# A nanobody against a Paenibacillaceae cytidylyltransferase domain

The starting design is a nanobody (VHH) of 112 residues with no reliably predicted position on its target, a cytidylyltransferase domain-containing protein from Paenibacillaceae. Every structure and binding outcome here comes from computation, not experiment.

Target sequence: MKVIVIIQARMGSTRLPGKIMLPLGSTVVLDYVVSRSKQIGGVTDVIIATSTSDKDTPIWEWCKKNQVSCFRGSEEDVLSRFYDCATAYQPDYFIRVTSDCPFLDYQMMNQIMKQVEEQPVDFVFVNGALPRGLEAEIASFSALETMNRVAREAKYREHVTYYAYEHKHQFQTTSFQAPISLCHPEIRITLDTEDDYLLCHAVAQHFNGDLLVPSQSIVDYLLEHPELAQINSHVKQKDI

Starting nanobody: EVQLVESGGGLVQAGGSLRLSCVASGITISGNVNAWYRQPPGNERDWVATITESFILYADSVKGRFTVSRDNAKNTLYLQMNSLEPEDTATYYCWDLEAFIWGQGTLVTVSS

Structure prediction before any mutation:
Amino acid sequence: MKVIVIIQARMGSTRLPGKIMLPLGSTVVLDYVVSRSKQIGGVTDVIIATSTSDKDTPIWEWCKKNQVSCFRGSEEDVLSRFYDCATAYQPDYFIRVTSDCPFLDYQMMNQIMKQVEEQPVDFVFVNGALPRGLEAEIASFSALETMNRVAREAKYREHVTYYAYEHKHQFQTTSFQAPISLCHPEIRITLDTEDDYLLCHAVAQHFNGDLLVPSQSIVDYLLEHPELAQINSHVKQKDI
Amino acid sequence: EVQLVESGGGLVQAGGSLRLSCVASGITISGNVNAWYRQPPGNERDWVATITESFILYADSVKGRFTVSRDNAKNTLYLQMNSLEPEDTATYYCWDLEAFIWGQGTLVTVSS
């Protein structure tokens, strides 16, 4: 089973422009995302998929300096960017990662990978009310190919997996039960706003800049320190 | 054209103080995210401090000794460095998130 990670990354952001290049620990936000993606067992390649826009050249330069694979494609058509990127690698599966999740749970993804190896499907739904910022999504390359061919509305081109969520019966699907110890939906550990960044910074400092700190340890830390969890508790997640 | 120009570096004895300035032109720093970095001789560039509209953050190695500020009327970012140590010797750079640009740097040398 050949599995790749595709990290979508852009400099553009409405609420915090250039957020993925902000300092975090001893490095930058994007390095957390890449380093944690590389810890997903059985993955053959980790690729940053960015746009061809000049605004995104800093991402390409960062990838060159840090020896990270980088694919440049459509700015607006994220679905085609993923498809074109994946086509170069011919995987059986891809894992979609968004670059606003510096603390993504690579250990949970390892468990999902084992489940897919035993029971091949197109898509795995995670059951459980998780904190924002822990999840990555696995899907078959054949599902990506189908979505790229048939999902024509702009909302499906912008959000890579949204077509599958609205048309589940066109795909083979299963579910994965999130560990109860992670199910704390009041916690938000994603990066969109300045308050999100302040919280991410405090977490990174507490764990001494450990790029690979277990997400469970972060959740446990925030449960013990509700004053930190409150820093961004007012922030609303944008709708699709 | 967008520029950041650092100044105020020089030679100072251990225990001394120095104030760095970063003048922005072609861009407004008010409402933006700015940072100071430093590159010690023969080493990688290290983060020093970040300033936003809402908060200021410092690297542990400079906390309590360095203070970042900005003067929106002068479009200038500052770094006040007190209780300098030889380990603070580096080229100091200012940085702007929105424009994603660096200044050319100013050298600080701290002698024992």
């Amino acid at each position: 089973m050949k599995v790749i990670v595709i990290i979508q990354a852009r400099m553009g952001s409405t609420r915090l422009p250039g957020k993925i290049m902000l300092p975090l620990g001893s490095t930058v936000v994007l390095d957390y995302v890449v380093s944690r993606s590389k810890q997903i067992g059985g993955v053959t390649d980790v690729i940053i998929a960015t746009s061809t826009s000049d605004k995104d050249t800093p991402i390409w330069e960062w990838c060159k300096k840090n020896q990270v694979s980088c694919f440049r494609g459509s700015e607006e058509d994220v679905l085609s960017r993923f498809y074109d990127c994946a086509t170069a690698y011919q995987p059986d599966y891809f894992i979609r990662v968004t670059s606003d999740c510096p603390f993504l749970d690579y250990q949970m993804m390892n468990q999902i990978m084992k489940q897919v190896e035993e029971q091949p499907v197109d898509f795995v739904f995670v059951n459980g009310a998780l904190p924002r910022g822990l999840e990555a999504e696995i899907a078959s390359f054949s599902a990506l190919e189908t979505m790229n061919r048939v999902a024509r509305e702009a909302k499906y081109r912008e959000h890579v997996t949204y077509y599958a969520y609205e048309h589940k019966h066109q795909f083979q699907t299963t579910s994965f039960q999130a560990p109860i110890s992670l199910c704390h939906p009041e916690i938000r550990i994603t990066l969109d706003t300045e308050d999100d960044y302040l919280l991410c910074h405090a977490v990174a400092q507490h764990f001494n800049g450990d790029l690979l700190v277990p997400s469970q340890s972060i959740v446990d830390y925030l449960l013990e320190h509700p004053e930190l969890a409150q820093i961004n508790s007012h922030v609303k997640q944008k709708d699709i | 054209e967008v520029q950041l120009v650092e100044s105020g570096g020089g030679l100072v004895q251990a225990g001394g103080s120095l104030r760095l300035s970063c003048v922005a032109s072609g861009i407004t720093i008010s409402g933006n995210v700015n940072a100071w970095y430093r590159q010690p001789p023969g080493n990688e560039r290290d983060w020093v401090a970040t300033i936003t509209e809402s908060f200021i953050l410092y690297a542990d190695s400079v906390k309590g000794r360095f203070t970042v500020s900005r003067d929106n009327a002068k479009n200038t970012l500052y770094l006040q460095m007190n209780s300098l140590e030889p380990e603070d010797t580096a080229t100091y750079y200012c940085w702007d998130l929105e424009a994603f640009i660096w200044g050319q740097g100013t050298l600080v040398t701290v002698s024992s």

Residues are numbered sequentially along each chain, not by an antibody scheme. Each candidate makes one substitution in the parent sequence, the best design so far, and is compared with it.

## 1. Leu57 in CDR2

Changing leucine 57 to glutamine is predicted to impair binding. A polar amide replaces a hydrophobic branch, but neither design docks convincingly, so contacts cannot explain the result. Leucine stays.

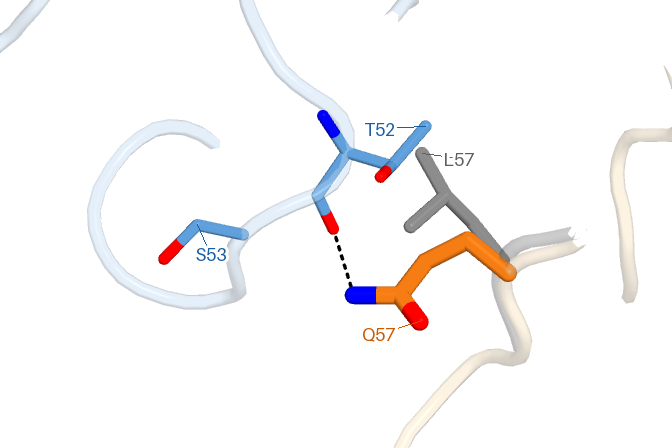
Leucine 57 to glutamine near target Thr52 and Ser53, with the old binder laid onto the new pose; the old side chain is gray, the new one orange and target residues blue. Each close-up shows one of several predicted models, with close polar atoms joined by dashes; the discussion ignores those that don't recur across predictions.

## 2. Tyr58 in CDR2

For tyrosine 58 to asparagine, the predicted effect is negative. An aromatic ring gives way to a small amide, with the pose still uncertain and the cause unclear. Tyrosine is retained.

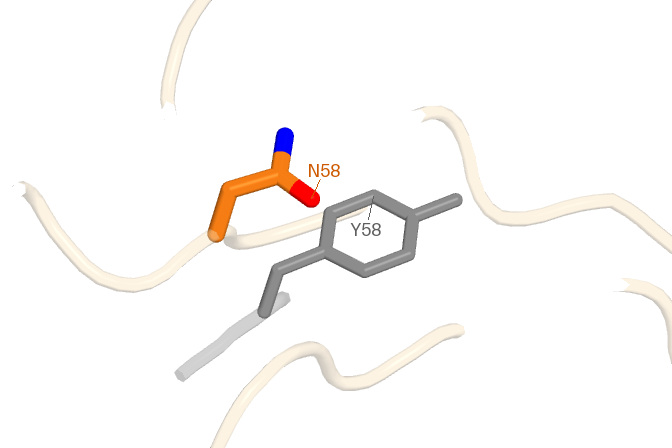
Tyrosine 58 to asparagine, with no target residue close enough to draw.

## 3. Leu57 in CDR2

Substituting leucine 57 to phenylalanine is predicted to be harmful. Extra hydrophobic bulk does not settle the nanobody into a dependable pose, leaving no contacts to interpret. The parent sequence stands.

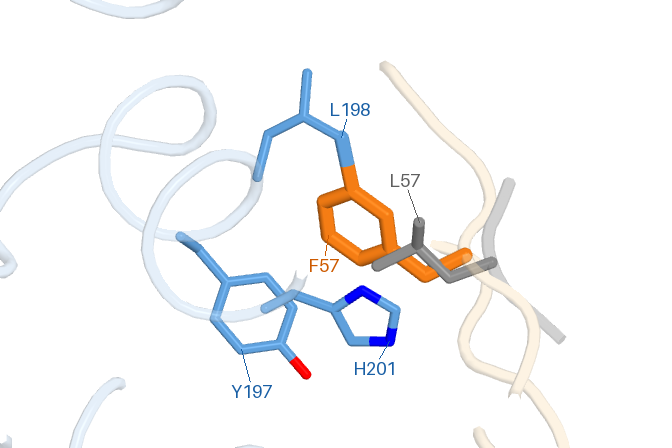
Leucine 57 to phenylalanine, with target Tyr197, Leu198 and His201.

## 4. Glu53 in CDR2

Changing glutamate 53 to threonine is predicted to stabilize the complex greatly. A defined pose emerges, in which Thr53 hydrogen-bonds to target Glu194 through both backbone and side chain. The original glutamate probably repelled this acidic residue, whereas threonine is neutral and can donate a hydrogen bond. This candidate becomes the parent sequence.

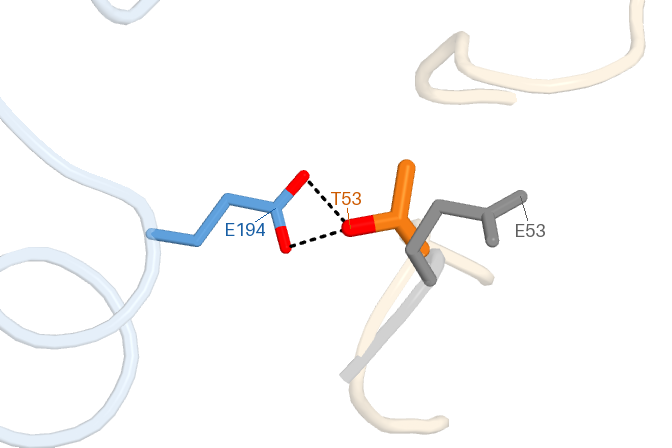
Glutamate 53 to threonine, with target Glu194.

## 5. Trp95 in CDR3

With tryptophan 95 to methionine, the candidate is expected to be a much weaker binder. Trp95 only grazes target Met21, yet without it the pose becomes unreliable. So light a contact hardly explains the loss; the ring may also support the nanobody's own loop. Tryptophan stays.

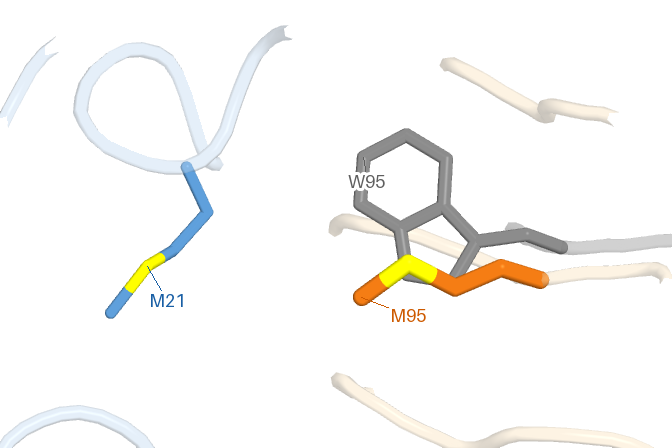
Tryptophan 95 to methionine, with target Met21.

## 6. Phe55 in CDR2

The predicted effect of phenylalanine 55 to arginine is strongly negative. Phe55 lies against Glu194, Tyr197 and Leu198 on a target helix, while the arginine variant finds no clear placement. Despite the acid nearby, this spot appears to need a hydrophobic ring more than a positive charge. The substitution is dropped.

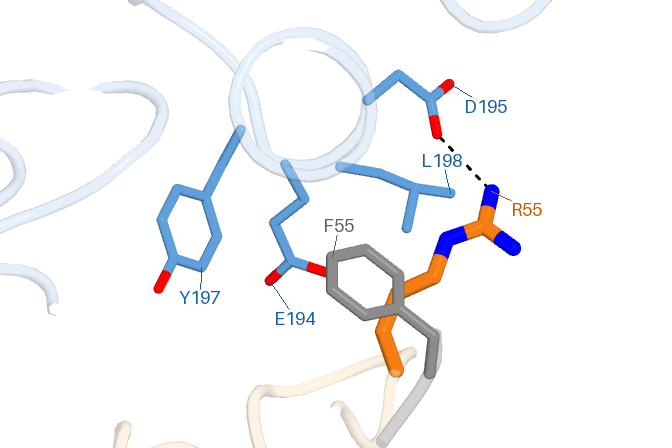
Phenylalanine 55 to arginine, with target Glu194, Asp195, Tyr197 and Leu198.

## 7. Leu57 in CDR2

Changing leucine 57 to tyrosine is predicted to impair binding severely. In the parent sequence, Leu57 now nestles against target Tyr197 and His201; with tyrosine, the docking becomes doubtful. Since glutamine and phenylalanine also fared worse, though before a pose emerged, a compact aliphatic side chain seems to fit best. Leucine is kept.

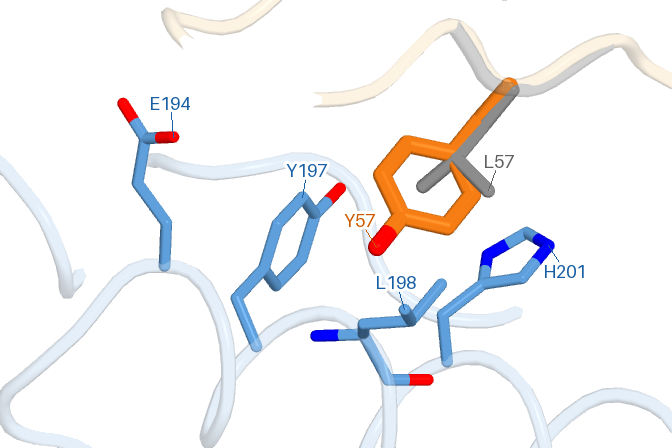
Leucine 57 to tyrosine, with the variant laid onto the earlier pose beside target Glu194, Tyr197, Leu198 and His201.

## 8. Leu97 in CDR3

Substituting leucine 97 to phenylalanine is predicted to destabilize the complex sharply. Leu97 rests on a target loop at Pro17, Gly18, Met21 and Leu22, and the variant has no trustworthy pose. The rigid ring may be too large for this space. The parent sequence is unchanged.

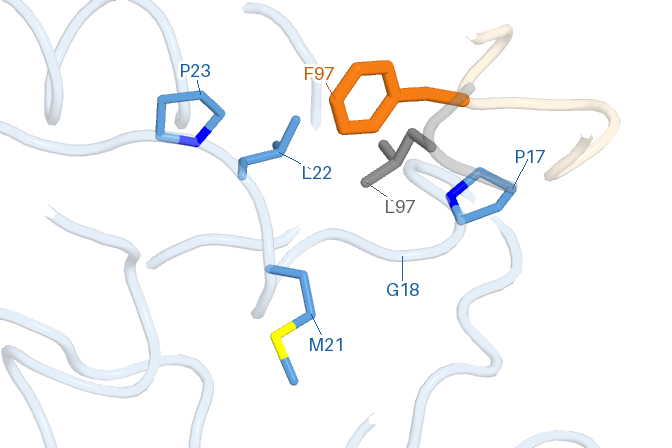
Leucine 97 to phenylalanine, with target Pro17, Gly18, Met21, Leu22 and Pro23.

## 9. Thr52 in CDR2

Changing threonine 52 to tyrosine is predicted to be very harmful. Thr52 hydrogen-bonds to target Glu194, an arrangement that no longer holds reliably in the variant. Tyrosine also has a hydroxyl, but probably carries it too far from the backbone to make the same bond. Threonine remains.

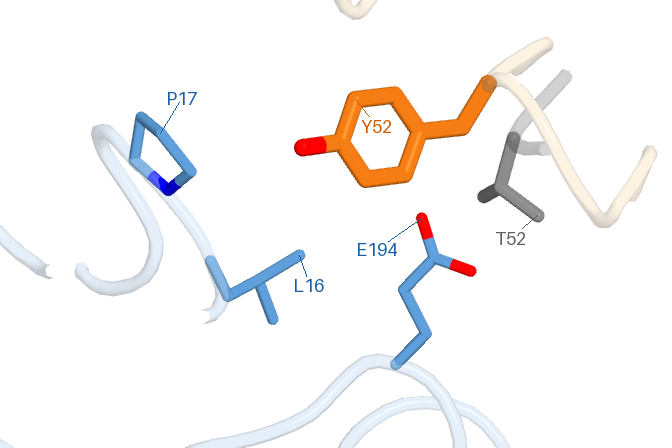
Threonine 52 to tyrosine, with target Leu16, Pro17 and Glu194.

## 10. Leu97 in CDR3

With leucine 97 to asparagine, the candidate is expected to be a much stronger binder. Leucine's packing against the target loop gives way to a hydrogen bond from Asn97 to the backbone of Pro17. Nanobody Val33 (CDR1) and Trp95 also gain packing against target Leu22. The small amide plausibly satisfies an exposed carbonyl while letting its neighbours settle closer. This is the new parent sequence.

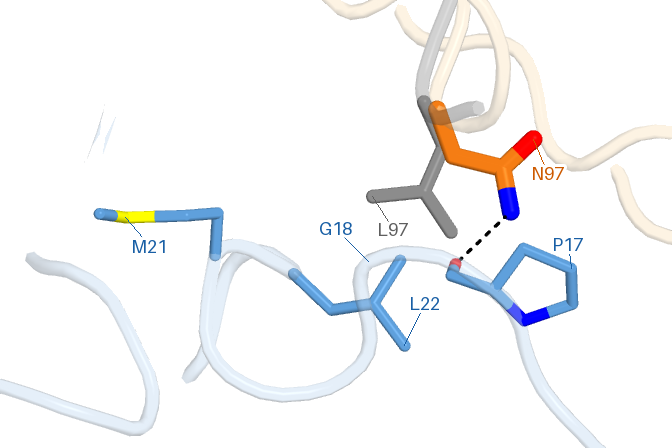
Leucine 97 to asparagine, with target Pro17, Gly18, Met21 and Leu22.

## 11. Phe100 in CDR3

For phenylalanine 100 to asparagine, the predicted effect is negative. Phe100 covers target Met11, Met21 and Pro58; asparagine still reaches Met11 and Pro58 but loses Met21. A small polar group probably buries this hydrophobic patch less well, so phenylalanine is retained.

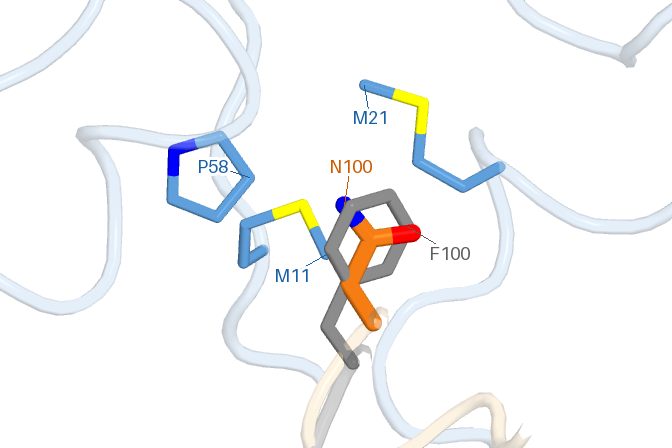
Phenylalanine 100 to asparagine, with target Met11, Met21 and Pro58.

## 12. Thr50 in CDR2

Substituting threonine 50 to tyrosine is predicted to impair binding heavily. Thr50 just brushes target Pro23 and Tyr197, and enlarging it leaves the complex without a credible pose. A light contact evidently need not mean there is room for a ring. Threonine stays.

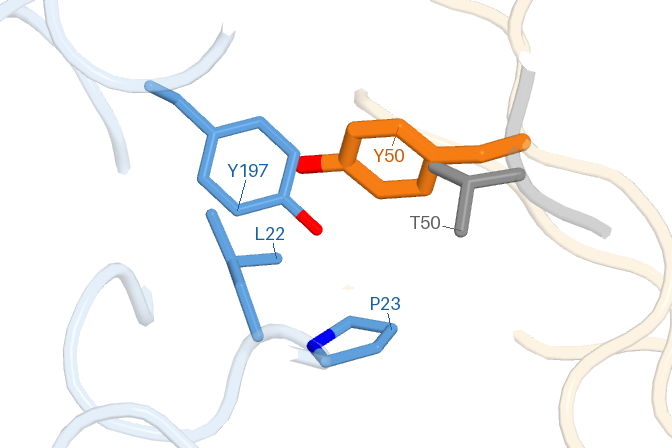
Threonine 50 to tyrosine, with target Leu22, Pro23 and Tyr197.

## 13. Asn97 in CDR3

Changing asparagine 97 to tryptophan is predicted to destabilize the complex greatly. The amide that bonds to the backbone of target Pro17 is removed, and the placement turns uncertain. As with phenylalanine here, crowding against the loop is a likely cause. Asparagine is kept.

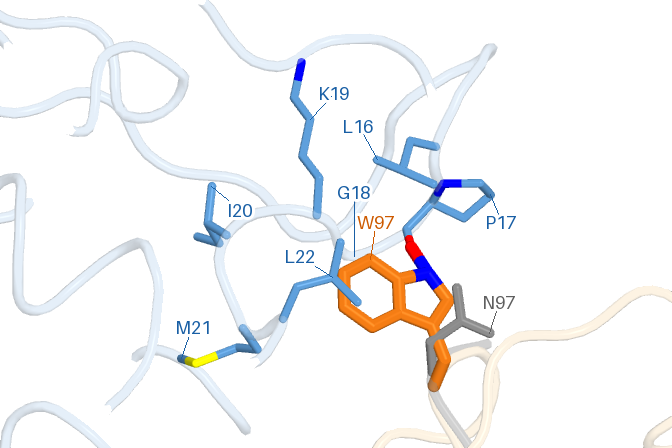
Asparagine 97 to tryptophan, with the target loop from Leu16 to Leu22.

## 14. Ser54 in CDR2

Substituting serine 54 to lysine is predicted to improve binding. Ser54 hydrogen-bonds to target Glu194; Lys54 bonds to that residue through its backbone and adds a salt bridge to target Asp195. Nanobody Thr53 also gains packing against Glu194. The long, positive side chain seems well matched to these neighbouring acids, and it is carried forward.

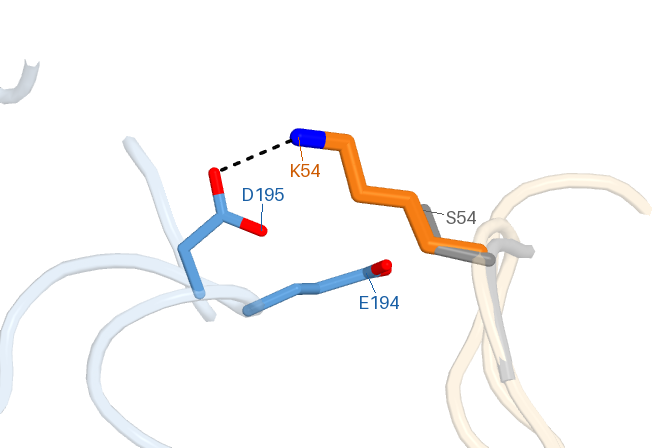
Serine 54 to lysine, with target Glu194 and Asp195.

## The resulting design

The best design combines glutamate 53 to threonine, serine 54 to lysine and leucine 97 to asparagine. It has a confidently modelled interface and is expected to be a far stronger binder than the starting nanobody.

Final nanobody: EVQLVESGGGLVQAGGSLRLSCVASGITISGNVNAWYRQPPGNERDWVATITTKFILYADSVKGRFTVSRDNAKNTLYLQMNSLEPEDTATYYCWDNEAFIWGQGTLVTVSS

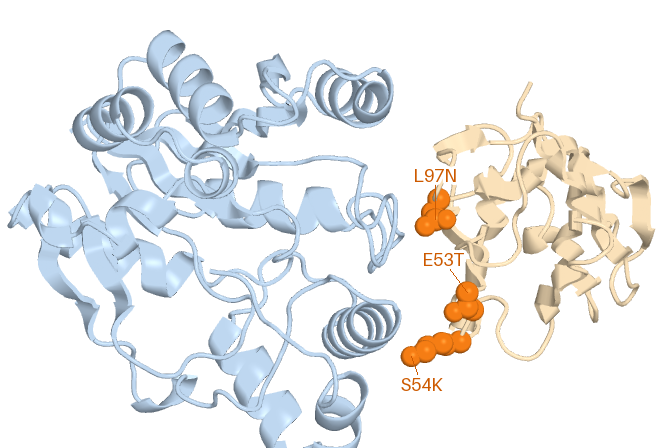
The whole final complex, with the target pale blue, the binder pale orange and side chains that differ from the start as orange spheres.

## What the target wants

At the target's acidic Glu194 and Asp195, the predictions favor small hydroxyl side chains at nanobody positions 52 and 53 and a positive lysine at 54. Beside them, the helical surface of Tyr197, Leu198 and His201 suits hydrophobic partners: an aromatic Phe55 and a compact Leu57.

On the target loop from Pro17 to Leu22, they favor a small hydrogen-bond donor at nanobody position 97, with Val33 and Trp95 against Leu22. Nanobody Phe100 supplies a ring for the target's Met11, Met21 and Pro58 patch. Other modelled contacts remain untested by substitution: nanobody Glu98 against target Pro17, framework Trp47 against target Pro23 and His201, and framework Asp60 hydrogen-bonded to target Gln205.

The predictions argue against an acid at nanobody position 53, bulky rings at 50, 52, 57 or 97, and giving up the aromatic side chains at 55, 95 or 100.